A phenylalanine on a strand of the target, the aspartyl-tRNA synthetase from Parvularculaceae, presented its aromatic ring to a 63-residue minibinder. The site also included an open strand edge and several charged side chains.

Target sequence: MPRIRSVLYFSLTLCLYLTGAAPAAQAANSKMGTQAAAVKPEMTVRLDTPSGLPVPRLVSLKSKTTFCRAGPSFAHQVRLTYQRQGLPVMIIAETRDHWRKIRDSEGDECWTHKSKLSGAETALVLEDGLALRAKPDARAPARARLGRGVIARVEAERDGWLKVSADGRKGWARASAFWGAQAGAPLP

Starting binder sequence: MIVLIFHREKDSSKVLVFDMDDDGDPTLLKEIPLKKGEKPKTVILEDGKEYPVLDTKVKTYNQ

Predicted starting complex, target first:
Amino acid sequence: MPRIRSVLYFSLTLCLYLTGAAPAAQAANSKMGTQAAAVKPEMTVRLDTPSGLPVPRLVSLKSKTTFCRAGPSFAHQVRLTYQRQGLPVMIIAETRDHWRKIRDSEGDECWTHKSKLSGAETALVLEDGLALRAKPDARAPARARLGRGVIARVEAERDGWLKVSADGRKGWARASAFWGAQAGAPLP
Amino acid sequence: MIVLIFHREKDSSKVLVFDMDDDGDPTLLKEIPLKKGEKPKTVILEDGKEYPVLDTKVKTYNQ
């Protein structure tokens, strides 16, 4: 049932939406509708899913190029093309015939088949010059640095730190410096 | 199946030509560079056929 709606139902006839206050404030309701529309799809983890796996959950793109579609079948038009193997994405919905709705770090959503996704845990670096440290401790010496937009494999997690590797560089950094890691900050 | 996608980069644009296999996995066949400001709606390929060019978002991220 539509207990949560991005669009609100201005729909009725002319509803207009409108919020309170004033019906003539249909545009104002767009602000309130915008607030409601800004509410992301459900953040509650569900386990009663077609795959039997939690939704939402983080996965990564398996291939160098992935077509991501407006709906859950090959008949739907391609909405986005990802040209980045290993990009972390969040599965936010599933169908019984193996399609996954994914959301990326920029909040874009589209559908792809489960065969395009990997359970390998990766994370997208959000900071320029991110220090990778020898220990999960801000005082530990930096062993390497990663640039914004690098995708790293997640090897371990500890107390809000991630141990990651990319391009032969390894080390620990705060989870909040990444998008897509299960132990990281809340995802968009 | 052949799918053509317009891709705008920082200083240039191109048409990406993909072949999509039975599993829907795209394989990049070629890139067709475009002149500044050029945005074709269709392209005729070497097989003589005219293909529509989709103008949908392409995301590449740092390598």

All structures and all changes in binding described here were predicted by computation, and none was checked by measurement.

In the starting model, binder residues V3, I5, F18, M20 and P26 gathered around that phenylalanine, F67. The binder strand carrying K57, V58 and K59 paired with the target backbone at T81 and Q83. Each mutation was made on the working design, the best one found up to that point, and compared with it.

## Step 1: F18Q

F18, on the binder's second strand, rested against target T65 and F67. Its replacement by glutamine was computed to be unfavorable. The mutant could not be placed reliably on the target, possibly because a polar amide is a poor substitute for a ring beside F67.

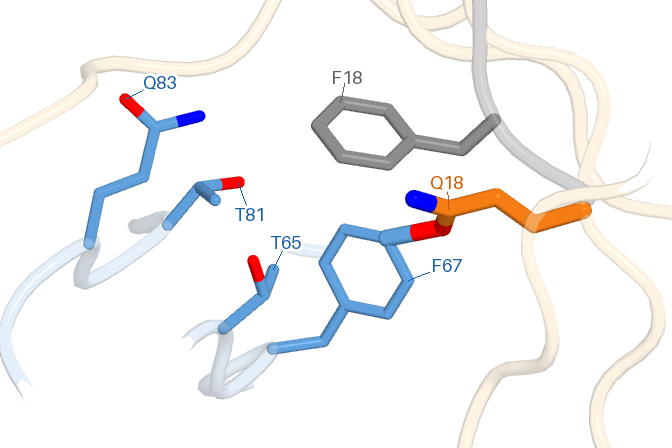
F18Q is shown near target T65, F67, T81 and Q83, with the old side chain gray, the new one orange and target residues blue. Each close-up shows one of several predicted models, with close polar atoms joined by dashes; the text counts only contacts that most of the models share.

## Step 2: V58H

Histidine replaced V58, which lay against target T81 and Q83 from the binder's sixth strand. This variant was predicted to bind worse, and its position was uncertain. Valine is compact and favors strands, so the larger histidine may have disturbed the strand pairing.

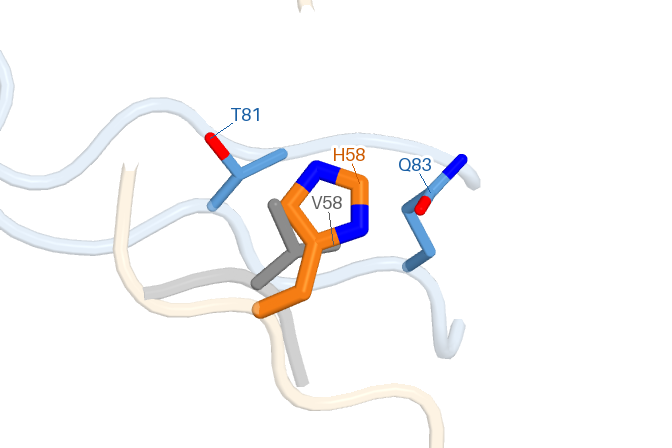
V58H is shown with target T81 and Q83.

## Step 3: L16M

L16, a second-strand residue that only grazed target Q83, was changed to methionine. The mutation was expected to enhance affinity and was carried forward. M16 packed against Q83, and the binder shifted on the target. The longer, more flexible side chain probably reached a surface that leucine could not cover.

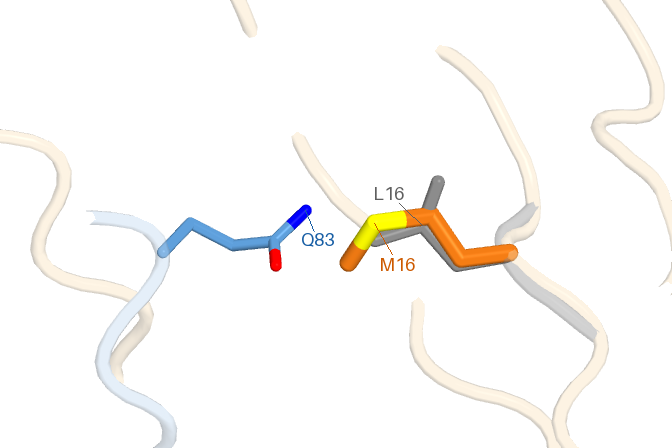
L16M is shown with target Q83, with the old binder laid onto the new pose.

## Step 4: K57M

Methionine replaced binder K57, which touched target L80, shared a backbone hydrogen bond with T81 and formed a salt bridge with D108. The resulting design was predicted to bind worse. No dependable complex emerged, but because methionine keeps much of lysine's nonpolar length, loss of the charge was a plausible cause.

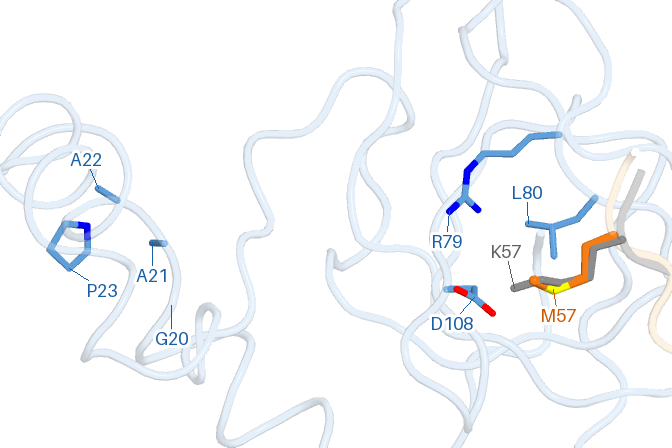
K57M is shown with nearby target residues, including R79, L80 and D108.

## Step 5: F18Y

Tyrosine added a hydroxyl to the binder ring that contacted target T65 and F67. The addition was expected to reduce affinity. The binding geometry was unresolved, although the outcome suggested that this position had little room or no polar partner for a hydroxyl.

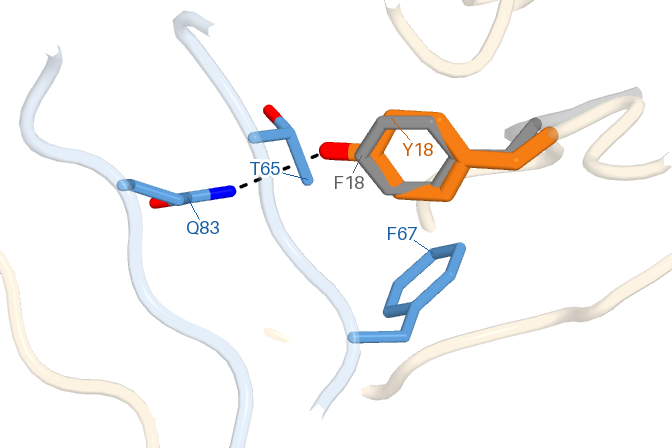
F18Y is shown with target T65, F67 and Q83.

## Step 6: F18S

The same binder residue, still lying on target T65 and F67, was shortened to serine. This was computed to be strongly unfavorable, and no trustworthy arrangement was found. Serine presumably left unfilled most of the space that the ring had occupied.

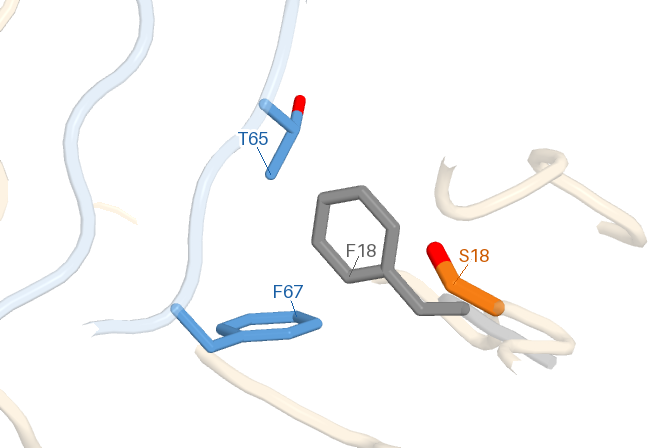
F18S is shown with target T65 and F67.

## Step 7: K59E

This mutation reversed the charge of binder K59. The lysine formed salt bridges with target D104, E106 and D108, packed against Y82 and made backbone hydrogen bonds with T81 and Q83. The mutant was predicted to bind far worse. Its placement was uncertain, but repulsion between glutamate and the acidic cluster was the likely reason.

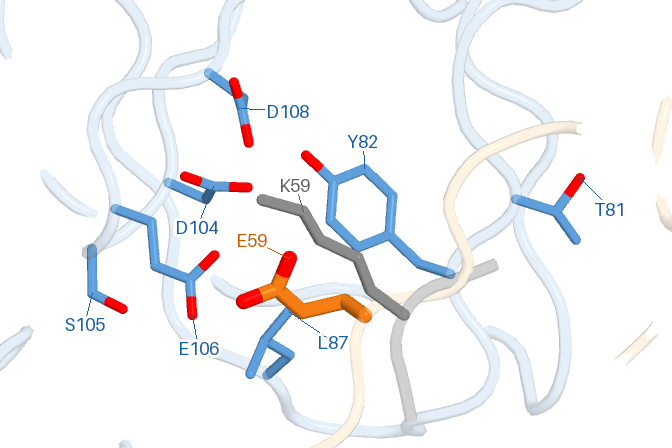
K59E is shown with target residues including Y82, D104, E106 and D108.

## Step 8: E46D

E46, in a binder loop with no persistent target contact, was shortened to aspartate. The change was computed to be favorable and joined L16M in the working design. D46 had no lasting contact either, so the interface did not explain the gain.

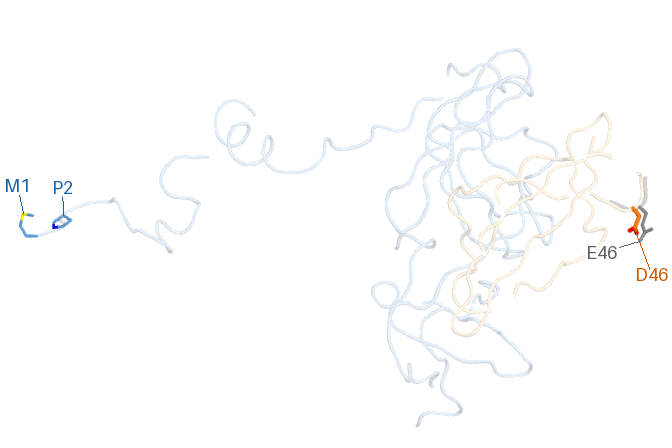
E46D is shown with target M1 and P2.

## Step 9: T56K

Lysine replaced T56, which brushed target V78 and R79 from the loop before the binder's sixth strand. The mutation was expected to reduce affinity sharply, and it left the complex poorly defined. A long, positive side chain may have been repelled by R79 or crowded the start of the paired strand.

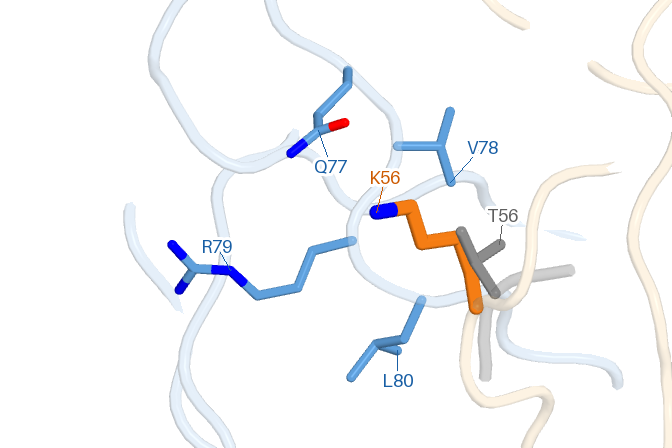
T56K is shown with target Q77, V78, R79 and L80.

## Step 10: P26S

P26, which sat against target T65 and F67 from the binder's third strand, became serine. Much worse binding was predicted, and the new contacts could not be established. Proline's ring probably supplied both nonpolar surface and a backbone constraint that serine lacked.

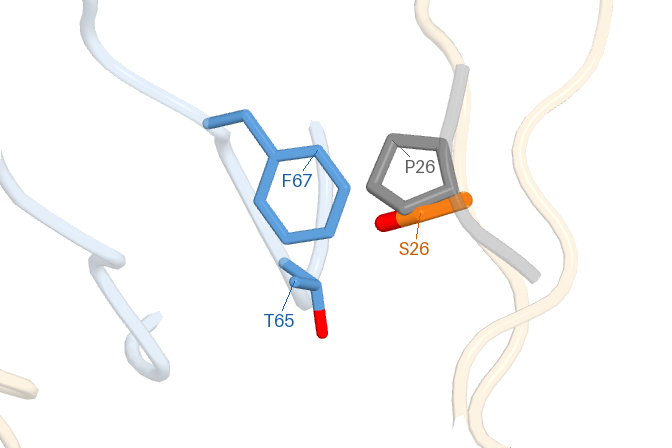
P26S is shown with target T65 and F67.

## Step 11: D23Q

Glutamine replaced D23, a binder loop residue whose backbone formed a hydrogen bond with target K116. The mutation was computed to be roughly neutral and was not kept. Q23 made the same bond, consistent with a contact that did not rely on the side chain.

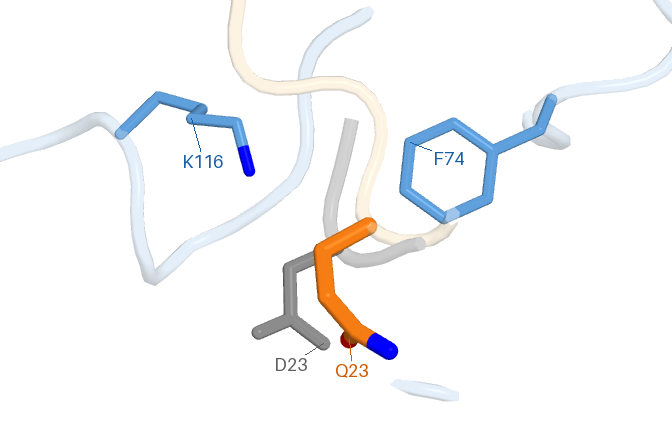
D23Q is shown with target F74 and K116.

## Step 12: F18Y

Tyrosine was tried again at binder F18, which still contacted target T65 and F67, now with E46D present. It was computed to be strongly unfavorable, a larger penalty than in step 5. The binder again had no reliable placement, supporting the inference that an aromatic ring with a polar tip did not suit this position.

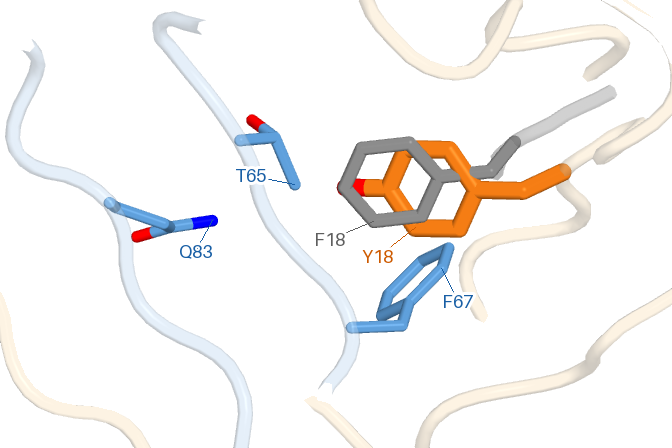
F18Y is shown with target T65, F67 and Q83.

## Step 13: M20E

M20, which leaned on target F67 from the binder's second strand, was changed to glutamate. This variant was predicted to bind far better and became the working design. E20 kept the F67 contact and added a salt bridge with target R69. Its methylene groups apparently served for packing while its carboxylate engaged a charge that methionine could not.

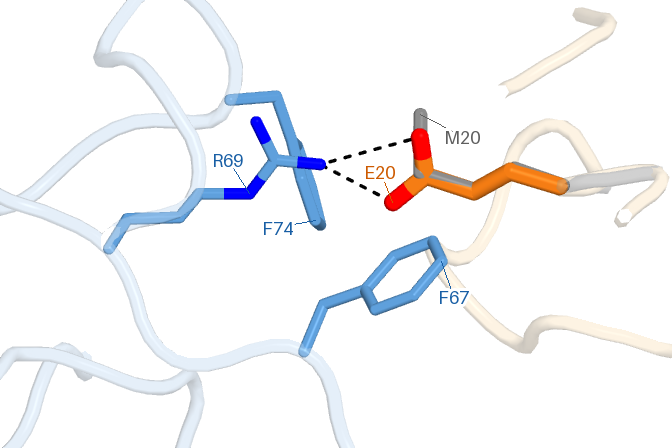
M20E is shown with target F67, R69 and F74, with the old binder laid onto the new pose.

## Step 14: D23K

Binder D23, bonded through its backbone to target K116, was changed to lysine. Affinity was expected to stay about the same, and aspartate was retained. K23 preserved the backbone bond, which probably explained the tolerance of a reversed charge. Elsewhere, binder Q63 gained a hydrogen bond to the backbone of target Q83, without evident net benefit.

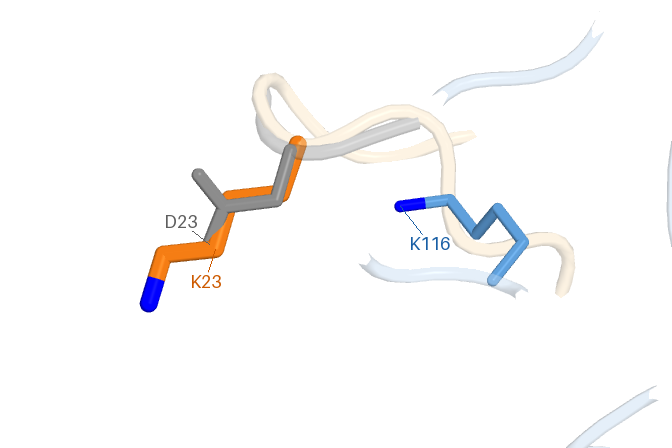
D23K is shown with target K116.

## Step 15: K59E

The charge reversal at binder K59 was repeated with M20E present. The lysine touched target L80 and Y82, paired with the backbone of T81 and Q83, and bridged to D104, E106 and D108. The mutation was expected to reduce affinity greatly and was discarded.

E59 kept the backbone bonds and the L80 and Y82 contacts, but its negative charge lay close to the acidic cluster. The binder shifted, its K57 gained a salt bridge with target E106, and its Y61 lost a hydrogen bond to that residue. Intact strand pairing apparently could not offset the change from attraction to repulsion.

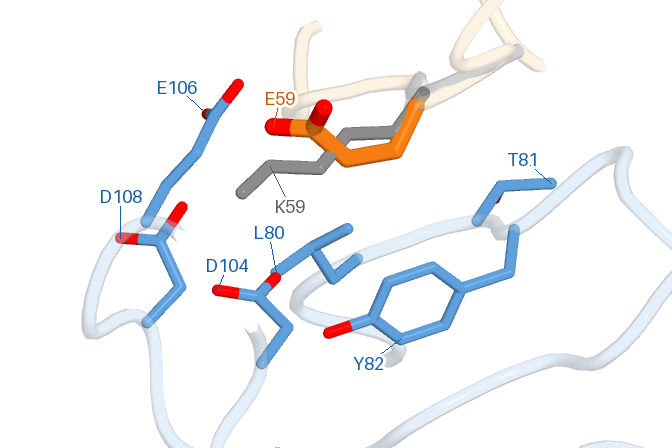
K59E is shown with target L80, T81, Y82, D104, E106 and D108.

## Final design and target preferences

The best design combined L16M, E46D and M20E. It was predicted to bind far better than the starting design, and its interface was modelled with confidence.

Final binder sequence: MIVLIFHREKDSSKVMVFDEDDDGDPTLLKEIPLKKGEKPKTVILDDGKEYPVLDTKVKTYNQ

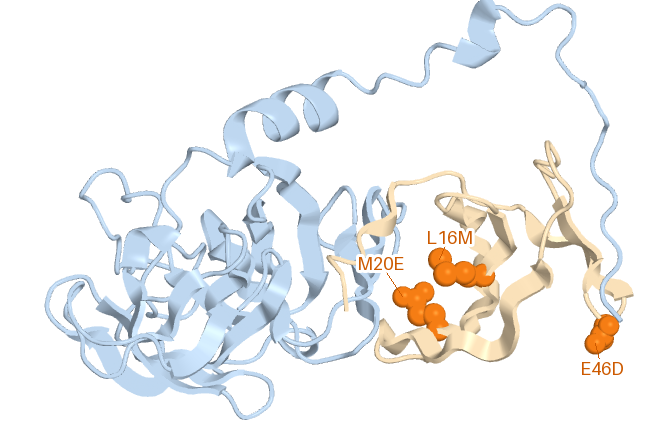
The final complex is shown with the target pale blue, the binder pale orange and the side chains that differ from the start as orange spheres.

Around target F67, the predictions favored a nonpolar patch with phenylalanine at binder position 18 and proline at 26, alongside the untested V3 and I5. At its margins, they favored glutamate at 20 to meet target R69 and methionine at 16 to reach target Q83. Aspartate at binder position 46 was preferred for no visible structural reason.

Along the target's strand edge, the favored binder paired its backbone with T81 and Q83 and offered lysines at 57 and 59 to the acidic cluster. Valine was preferred to histidine between them, although it was not among the final contacts. Binder Y61 and D25, also untested, extended the interface: Y61 lay against target Y82, R84, L87 and L124, and D25 bridged to target K116. Binder position 23 tolerated acidic, neutral and basic side chains. The predictions argued against polar replacements at binder position 18, serine at 26, lysine at 56, loss of the charge at 57 and an acidic residue at 59.